# Side-chain swaps in an antibody Fv against a GGDEF domain-containing protein

The target is a GGDEF domain-containing protein from Oscillospiraceae, and the sequence shown may be a single domain of it.

Target: MKSWLHEKAQNAAPDDTAMVLRTDMGGLKAINDTFGHAEGDYGIRTVSNVVQSITSNDEICVRTGGDEFCLIGIGKYADDEPQRRTERFLKTLEAVGRSPDKPYEITASIGWASAPYSENVVSELLKTADERMYENKLMRKKNRI

Starting Fv: VH: QVQLQESGPGLVKPSETLSLTCTVSGFSDDEEVFHWVRQAPGKGLEWLGVIQGNGITAYNTPFTSRLTISVDTSKNQFSLKLSSVTAADTAVYYCARFHDSDELHWGQGTLVTVSS VL: EIVLTQSPDFQSVTPKEKVTITCRASQSVSSYLHWYQQKPDQSPKLLIKHASTLVSGIPSRFSGSGSGTDFTLTINSLEAEDAATYYCQQSDSSPETFGQGTKLEIK

Predicted complex (target, then binder):
Amino acid sequence: MKSWLHEKAQNAAPDDTAMVLRTDMGGLKAINDTFGHAEGDYGIRTVSNVVQSITSNDEICVRTGGDEFCLIGIGKYADDEPQRRTERFLKTLEAVGRSPDKPYEITASIGWASAPYSENVVSELLKTADERMYENKLMRKKNRI
Amino acid sequence: QVQLQESGPGLVKPSETLSLTCTVSGFSDDEEVFHWVRQAPGKGLEWLGVIQGNGITAYNTPFTSRLTISVDTSKNQFSLKLSSVTAADTAVYYCARFHDSDELHWGQGTLVTVSS
Amino acid sequence: EIVLTQSPDFQSVTPKEKVTITCRASQSVSSYLHWYQQKPDQSPKLLIKHASTLVSGIPSRFSGSGSGTDFTLTINSLEAEDAATYYCQQSDSSPETFGQGTKLEIK
Repeated sequence: MKSWLHEKAQNAAPDDTAMVLRTDMGGLKAINDTFGHAEGDYGIRTVSNVVQSITSNDEICVRTGGDEFCLIGIGKYADDEPQRRTERFLKTLEAVGRSPDKPYEITASIGWASAPYSENVVSELLKTADERMYENKLMRKKNRI
Repeated sequence: QVQLQESGPGLVKPSETLSLTCTVSGFSDDEEVFHWVRQAPGKGLEWLGVIQGNGITAYNTPFTSRLTISVDTSKNQFSLKLSSVTAADTAVYYCARFHDSDELHWGQGTLVTVSS
Repeated sequence: EIVLTQSPDFQSVTPKEKVTITCRASQSVSSYLHWYQQKPDQSPKLLIKHASTLVSGIPSRFSGSGSGTDFTLTINSLEAEDAATYYCQQSDSSPETFGQGTKLEIK
């Protein structure tokens, strides 16, 4: 991540936008505890694959924790690009995360942030996206209970 | 900390249903997972099955036709019913929960004897 | 189902000596292998999780090693209170399974 950010900073245009999306897998502990760690690991790989499927060649996908991932991009983005990526992520995950062969559904929480590119903006966007991901996680728990 | 306590009849007649309850202090999360494990006298540990607070279960294969695990979150309880028991079902029955990932915390266990 | 085979079944040991107990899995369990101690009339007590992680409050004379199919529990300088039965357990795949146990006695 740091070396990728360094290279992008050297080539960034004055009017570039930075975009960050952050995800975490829902219910991983319950899957591990009920069905075993091999099934939990399958869930993590599934989420990782979906994040990679919405990541372009000019962007980076990074695993930031055991069940957490982020997508970082610097470039020309339409104002609604983070929202479109979020919709694609959730739709793709719903399609691949519901399998009749599995006794569980693979779900995730997501948050995003974007701003005009500047030095250190990515670290601020990572924090904001994380807060929004956590708010999404709380909203998803309320809607299921 | 969280405590678990098994309760139920200590003696069950053959062909009847063994019924046990585990009461959990501090039960507050419907994603928590609770286990039943048993140990026949002088034998090793045998995993029976698990239940999540939301009612999702997984059972050990030999028990799928006889075993029911259920949960009552309003009473902080989960239970085991094992139908059509024989002398082979005589064992100490333990309830357990994960406190942290992969760390089981066990109740004291209760002996159930299957005898006429 | 994953079968866990422990060795030895039984061992009589002199205090302060080193003890090694092995657990072999019938297929890989990665590092999802745990060690329990059980004393007579007591519930099992977790010693080692994830093959090698010592649980808080467990004496440092206990250690674990291995991955995949071959695992070892080691007790350096055995104490009298270590007389017990020891079990390995896997959490890689449902159903969870235990080894048959290893009983340690003090000479």

The site centers on the target's helical residues K29, A30, D33, T34, F35, H37, A38 and D41, along with loop residues G27 and G36. Its helical K141 and R144 lie nearby. Antibody residues are marked HC for the heavy chain or LC for the light chain, and numbering is sequential along each chain.

In the starting Fv, the heavy chain covers target A30, D33, T34, F35 and H37, while the light chain meets target F35, H37, A38 and D41. All structures here are models, and all effects on binding are calculated from them rather than measured. Each design is made from and compared with the template, the best sequence up to that point.

## HC A58R

HC A58R is predicted to impair binding. The alanine, in CDR-H2, only grazes target T34 and F35, and the arginine variant has no reliable modelled pose. A long, charged side chain may be a poor partner for these uncharged residues. The template is unchanged.

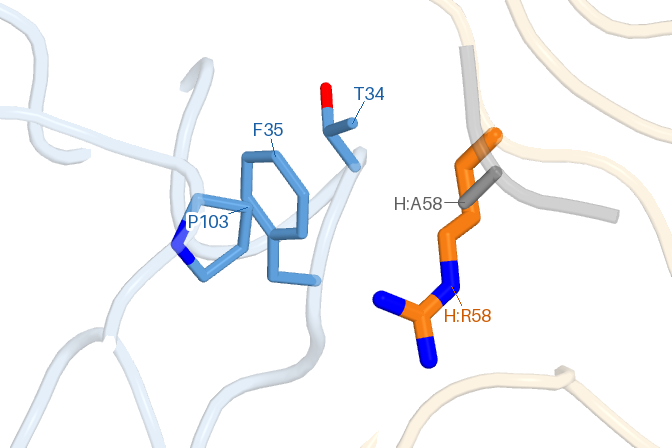
HC A58R near target T34 and F35, with the old side chain in gray, the new one in orange and target residues in blue. These views use one predicted model apiece and draw its polar contacts as dashes; some don't hold up in repeat predictions, and the text doesn't count them.

## HC V33S/A58E

The calculation strongly disfavors HC V33S/A58E. HC V33 in CDR-H1 rests against target A30 and D33. Serine offers less nonpolar surface there, while glutamate brings a charge toward target F35. Either could be costly, but the new contacts are uncertain, and neither swap is kept.

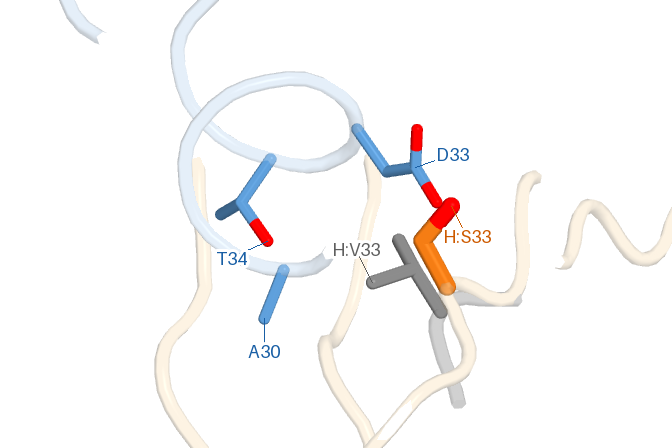
HC V33S, overlaid on the template's pose, with target A30, D33 and T34.

## HC Q52Y/F98Y with LC Y32H

Combining HC Q52Y/F98Y with LC Y32H is predicted to be very damaging. In the template, HC Q52 in CDR-H2 hydrogen-bonds to target T34, and HC F98 in CDR-H3 lies against target D33. LC Y32 in CDR-L1 touches target H37 and hydrogen-bonds to target D41. The swaps may disrupt those bonds, but without a dependable pose no single one can be blamed. The template stands.

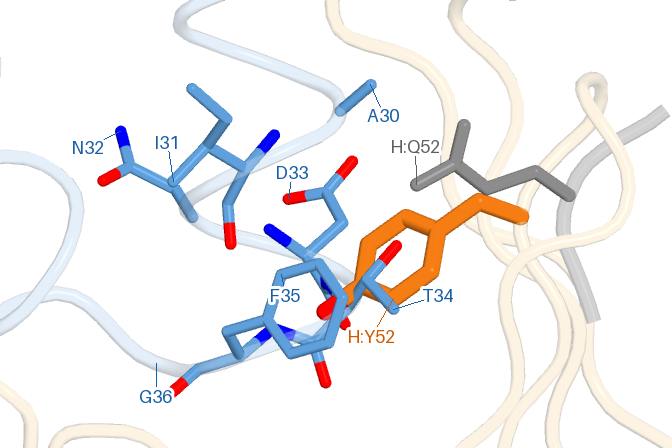
HC Q52Y, placed on the template's pose, beside target residues A30 through G36.

## HC T57K/D102A

HC T57K/D102A is expected to hurt and is set aside. HC T57 in CDR-H2 just brushes target F35. HC D102 in CDR-H3 sits near the like charge of target D33, but also leans on target H37 and hydrogen-bonds to it. Alanine would remove the bond along with the repulsion, perhaps a poor trade. The new geometry is unresolved, and the lysine may also contribute.

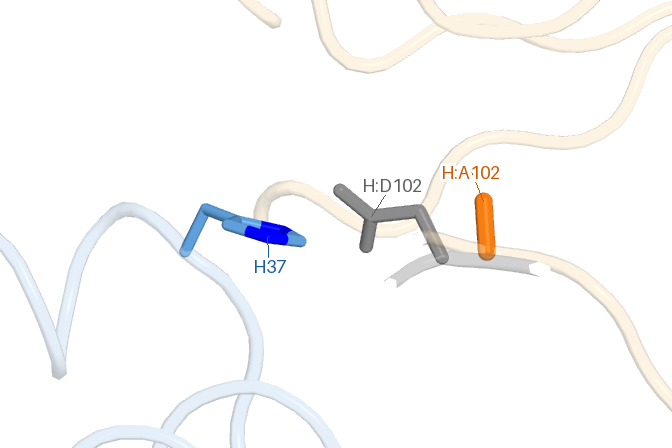
HC D102A beside target H37.

## HC V33Y/I56R/A58V

HC V33Y/I56R/A58V is predicted to impair binding severely. HC I56 in CDR-H2 gives target F35 a hydrophobic neighbor, which arginine would replace with a charged one. Tyrosine adds bulk near target A30 and D33, and valine adds a little near target T34 and F35. No trustworthy pose separates these effects, and all three swaps are dropped.

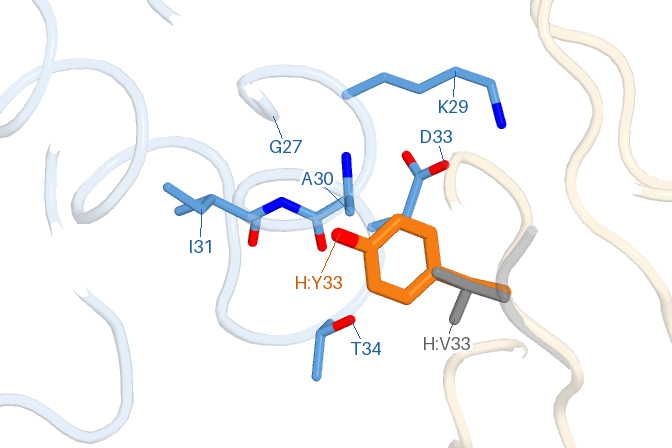
HC V33Y, superimposed on the template's pose, near target K29, A30, D33 and T34.

## HC V50L

The single swap HC V50L is strongly disfavored by the calculation. This CDR-H2 valine sits against target T34, and with leucine the complex cannot be placed reliably. Leucine is also hydrophobic but is longer and branches farther out, which suggests that shape matters closely here. Valine stays.

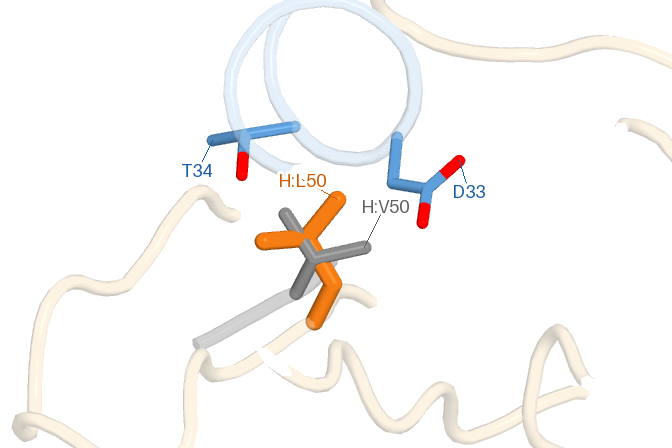
HC V50L next to target D33 and T34.

## HC I56Y/D102H

HC I56Y/D102H is predicted to be damaging. It alters both the HC I56 contact with target F35 and the HC D102 hydrogen bond to target H37. Rings could in principle pair with these aromatic target residues, but no convincing arrangement emerges, so the cause remains open. The template is retained.

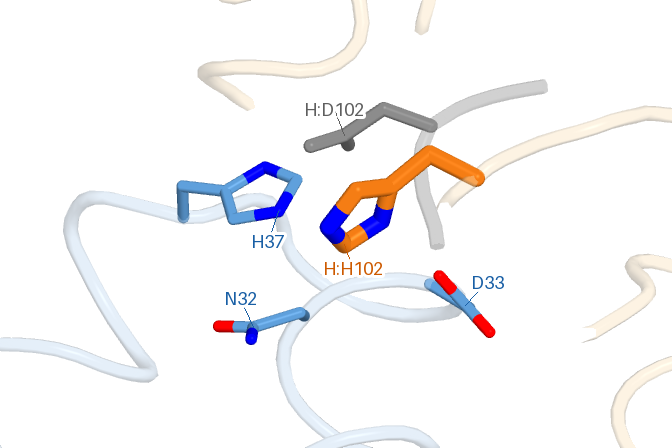
HC D102H with target N32, D33 and H37.

## HC V33Y with LC S94Y

Pairing HC V33Y with LC S94Y is expected to hurt. HC V33 contacts target A30 and D33, and LC S94 in CDR-L3 contacts target F35. Tyrosines may crowd places where small residues already reach the target, though their positions are uncertain. Neither is carried forward.

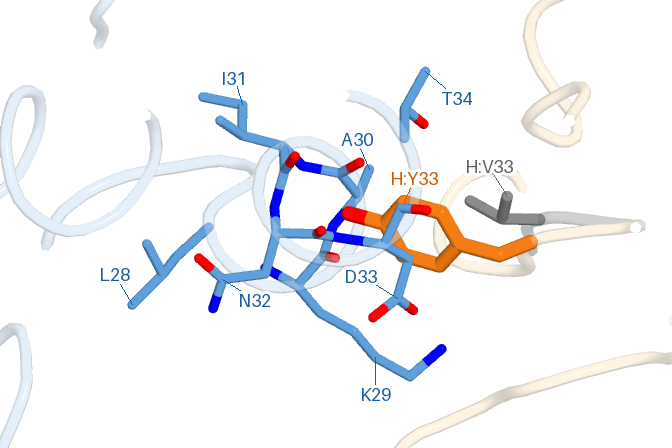
HC V33Y, set onto the template's pose, alongside target residues L28 through T34.

## HC V33W

On its own, HC V33W is predicted to impair binding greatly and is discarded. The valine's fit against target A30 and D33 gives way to an ill-defined pose. The likely reading, consistent with both designs carrying HC V33Y, is that this helix face leaves too little room for a large ring.

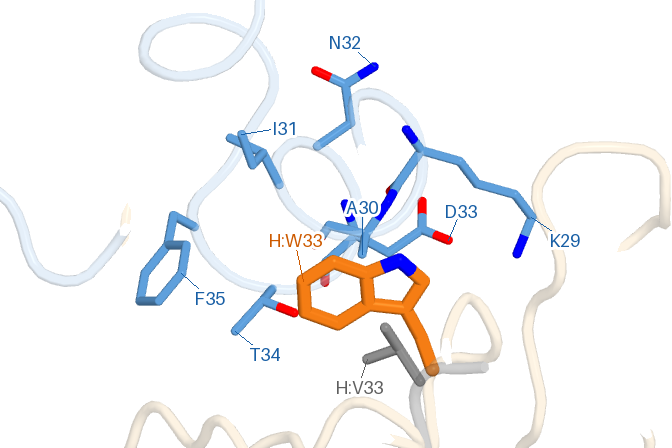
HC V33W, overlaid on the template's pose, with target residues K29 through F35.

## HC V33G/I56E/S101R

The calculation heavily disfavors HC V33G/I56E/S101R. Glycine removes the side chain facing target A30 and D33 and may loosen CDR-H1. Glutamate puts charge by target F35, and arginine replaces a CDR-H3 serine that scarcely reaches target H37. The model is too uncertain to apportion the loss, and the starting Fv remains the template.

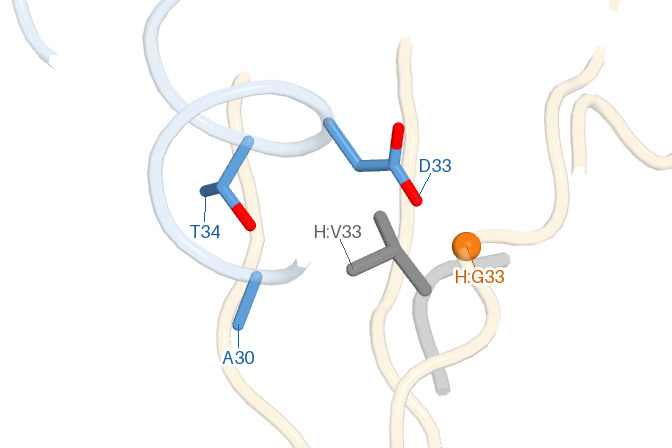
HC V33G near target A30, D33 and T34.

## HC A58N/F98Y

HC A58N/F98Y is predicted to improve binding. Where alanine made only glancing contact, HC N58 hydrogen-bonds to the backbone of target T34 and rests on target F35. A neutral amide seems to supply useful reach without adding charge. HC Y98 lies against target D33, as phenylalanine did.

This comparison cannot divide the credit, and both swaps enter the template. HC F98Y also appeared in a strongly disfavored design, so a group's result is no verdict on each member.

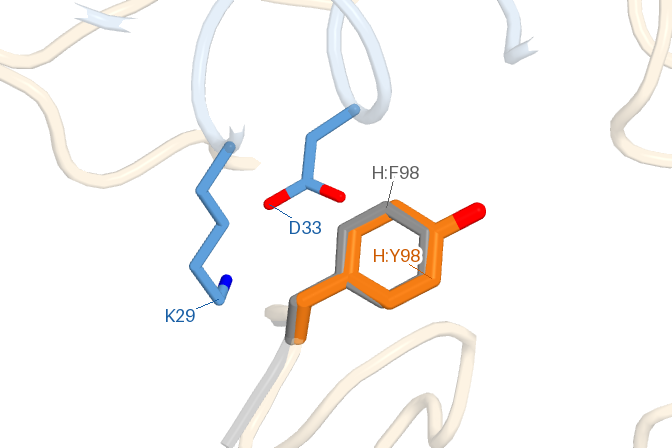
HC F98Y with target K29 and D33.

## HC D29R

HC D29R is predicted to be tolerated, with about the same result as the template. Neither aspartate nor arginine at this CDR-H1 position holds a persistent target contact in these models, which may explain why reversing the charge matters so little. The template keeps aspartate.

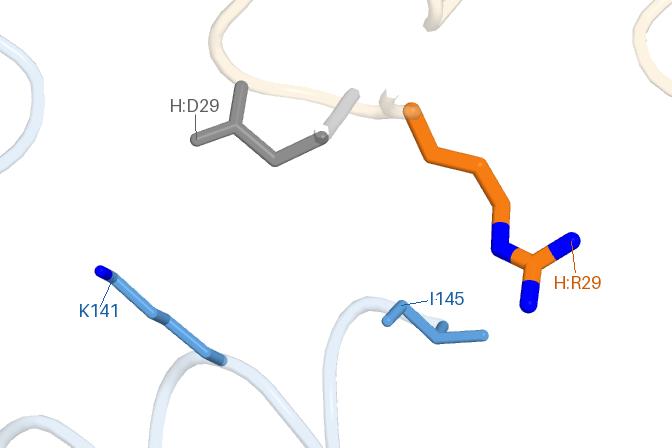
HC D29R with target K141 and I145.

## HC H99D

HC H99D is favored by the calculation and joins the template. The CDR-H3 histidine has no lasting target contact, while aspartate just reaches target K29. Attraction to that lysine is plausible. However, HC D102 also loses its packing against target H37 and comes close to the like-charged target D33, so the contacts do not clearly explain the gain.

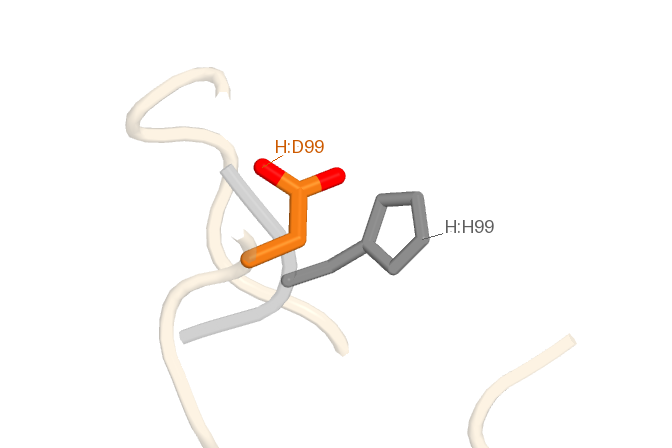
HC H99D, with no target residue close enough to be drawn.

## HC V33A/N58Y with LC D92N

HC V33A/N58Y together with LC D92N is expected to help, and this design becomes the template. Valine's packing on target A30 and D33 gives way to a light touch of HC A33 on target D33 and T34. HC Y58 keeps the contact with target F35 but gives up the bond to the target T34 backbone. LC N92 in CDR-L3 preserves the backbone-to-backbone hydrogen bonds with target H37 and A38 while shedding a negative charge, which may suit a surface containing target D41.

Elsewhere, HC E31 now rests on target A30, and LC S94 hydrogen-bonds to the target T34 backbone. The smaller alanine may let the loops settle differently, but the gain belongs to the three swaps as a group.

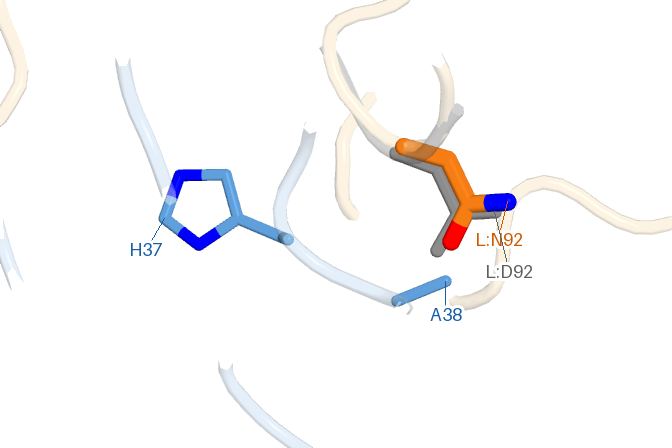
LC D92N beside target H37 and A38.

## HC Y58N

Returning to asparagine with HC Y58N leaves predicted binding about the same. Both side chains contact target F35. Asparagine regains its bond to the target T34 backbone, while LC S94 loses its bonds to the backbones of target T34 and F35. These changes appear to offset each other, suggesting that tyrosine is not essential to the preceding gain. The template keeps HC Y58.

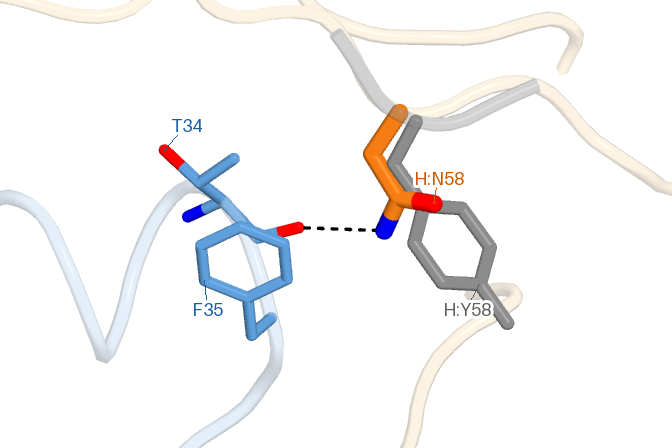
HC Y58N with target T34 and F35.

## HC Y98F

The reversal HC Y98F is predicted to impair binding. Both residues lie against target D33 and hydrogen-bond through their backbone to target K29, and HC A33 even gains packing on target D33. This design isolates the tyrosine hydroxyl as useful in the current template, although the contacts do not show why. Tyrosine stays.

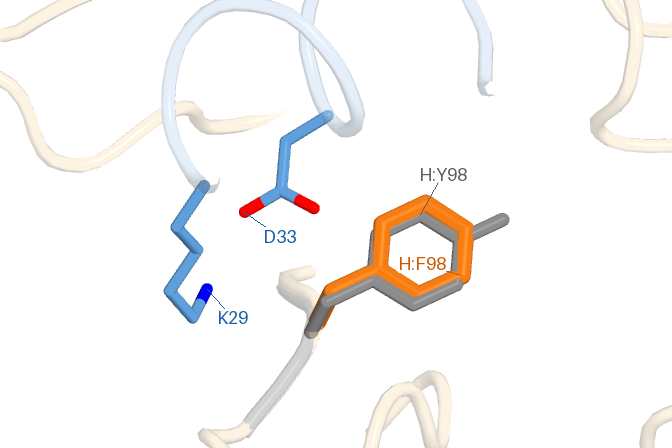
HC Y98F with target K29 and D33.

## HC V33A/A58Y/F98Y/H99D with LC D92N

The best design overall carries HC V33A/A58Y/F98Y/H99D and LC D92N. It is predicted to bind far better than the starting Fv, and its interface is modelled with confidence.

Final Fv: VH: QVQLQESGPGLVKPSETLSLTCTVSGFSDDEEAFHWVRQAPGKGLEWLGVIQGNGITYYNTPFTSRLTISVDTSKNQFSLKLSSVTAADTAVYYCARYDDSDELHWGQGTLVTVSS VL: EIVLTQSPDFQSVTPKEKVTITCRASQSVSSYLHWYQQKPDQSPKLLIKHASTLVSGIPSRFSGSGSGTDFTLTINSLEAEDAATYYCQQSNSSPETFGQGTKLEIK

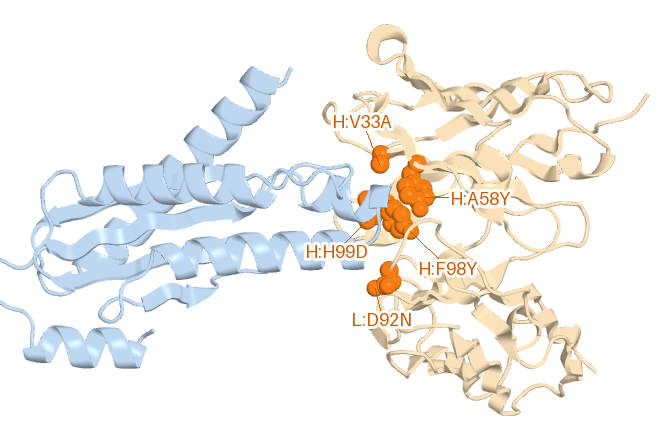
The whole final complex, with the target in pale blue, the Fv in pale orange and side chains that differ from the start as orange spheres.

## What this target wants from a binder

Around target T34 and F35, the predictions favor neutral, well-fitted side chains. HC V50 packs against target T34 and HC Q52 hydrogen-bonds to it. Either tyrosine or asparagine at HC 58 covers target F35, and with tyrosine the small LC S94 bonds to the target backbone. Near target D33, the favored arrangement is a small alanine at HC 33 and tyrosine rather than phenylalanine at HC 98, with HC H35 bonding to the target D33 backbone.

Around target H37, the models rely on hydrogen bonds from HC D102 and the backbones of LC S91 and LC N92. LC Y32 supplies a ring for target H37 and a hydroxyl for target D41.

Acidic residues face the basic parts of the site. Aspartate is favored over histidine at HC 99, near target K29, which also has the like-charged HC R97 close by. In the final model, HC D30 and HC E31 form salt bridges with target R144. HC D29 pairs with target K141, although reversing its charge is tolerated in an earlier template.

The clearest swaps to avoid, each disfavored alone, are HC V33W, HC V50L, HC A58R and HC Y98F. The predictions also disfavor every design that replaces HC Q52, HC I56, HC D102, LC Y32 or LC S94, or puts glycine, serine or tyrosine at HC 33, but those warnings rest only on combined swaps.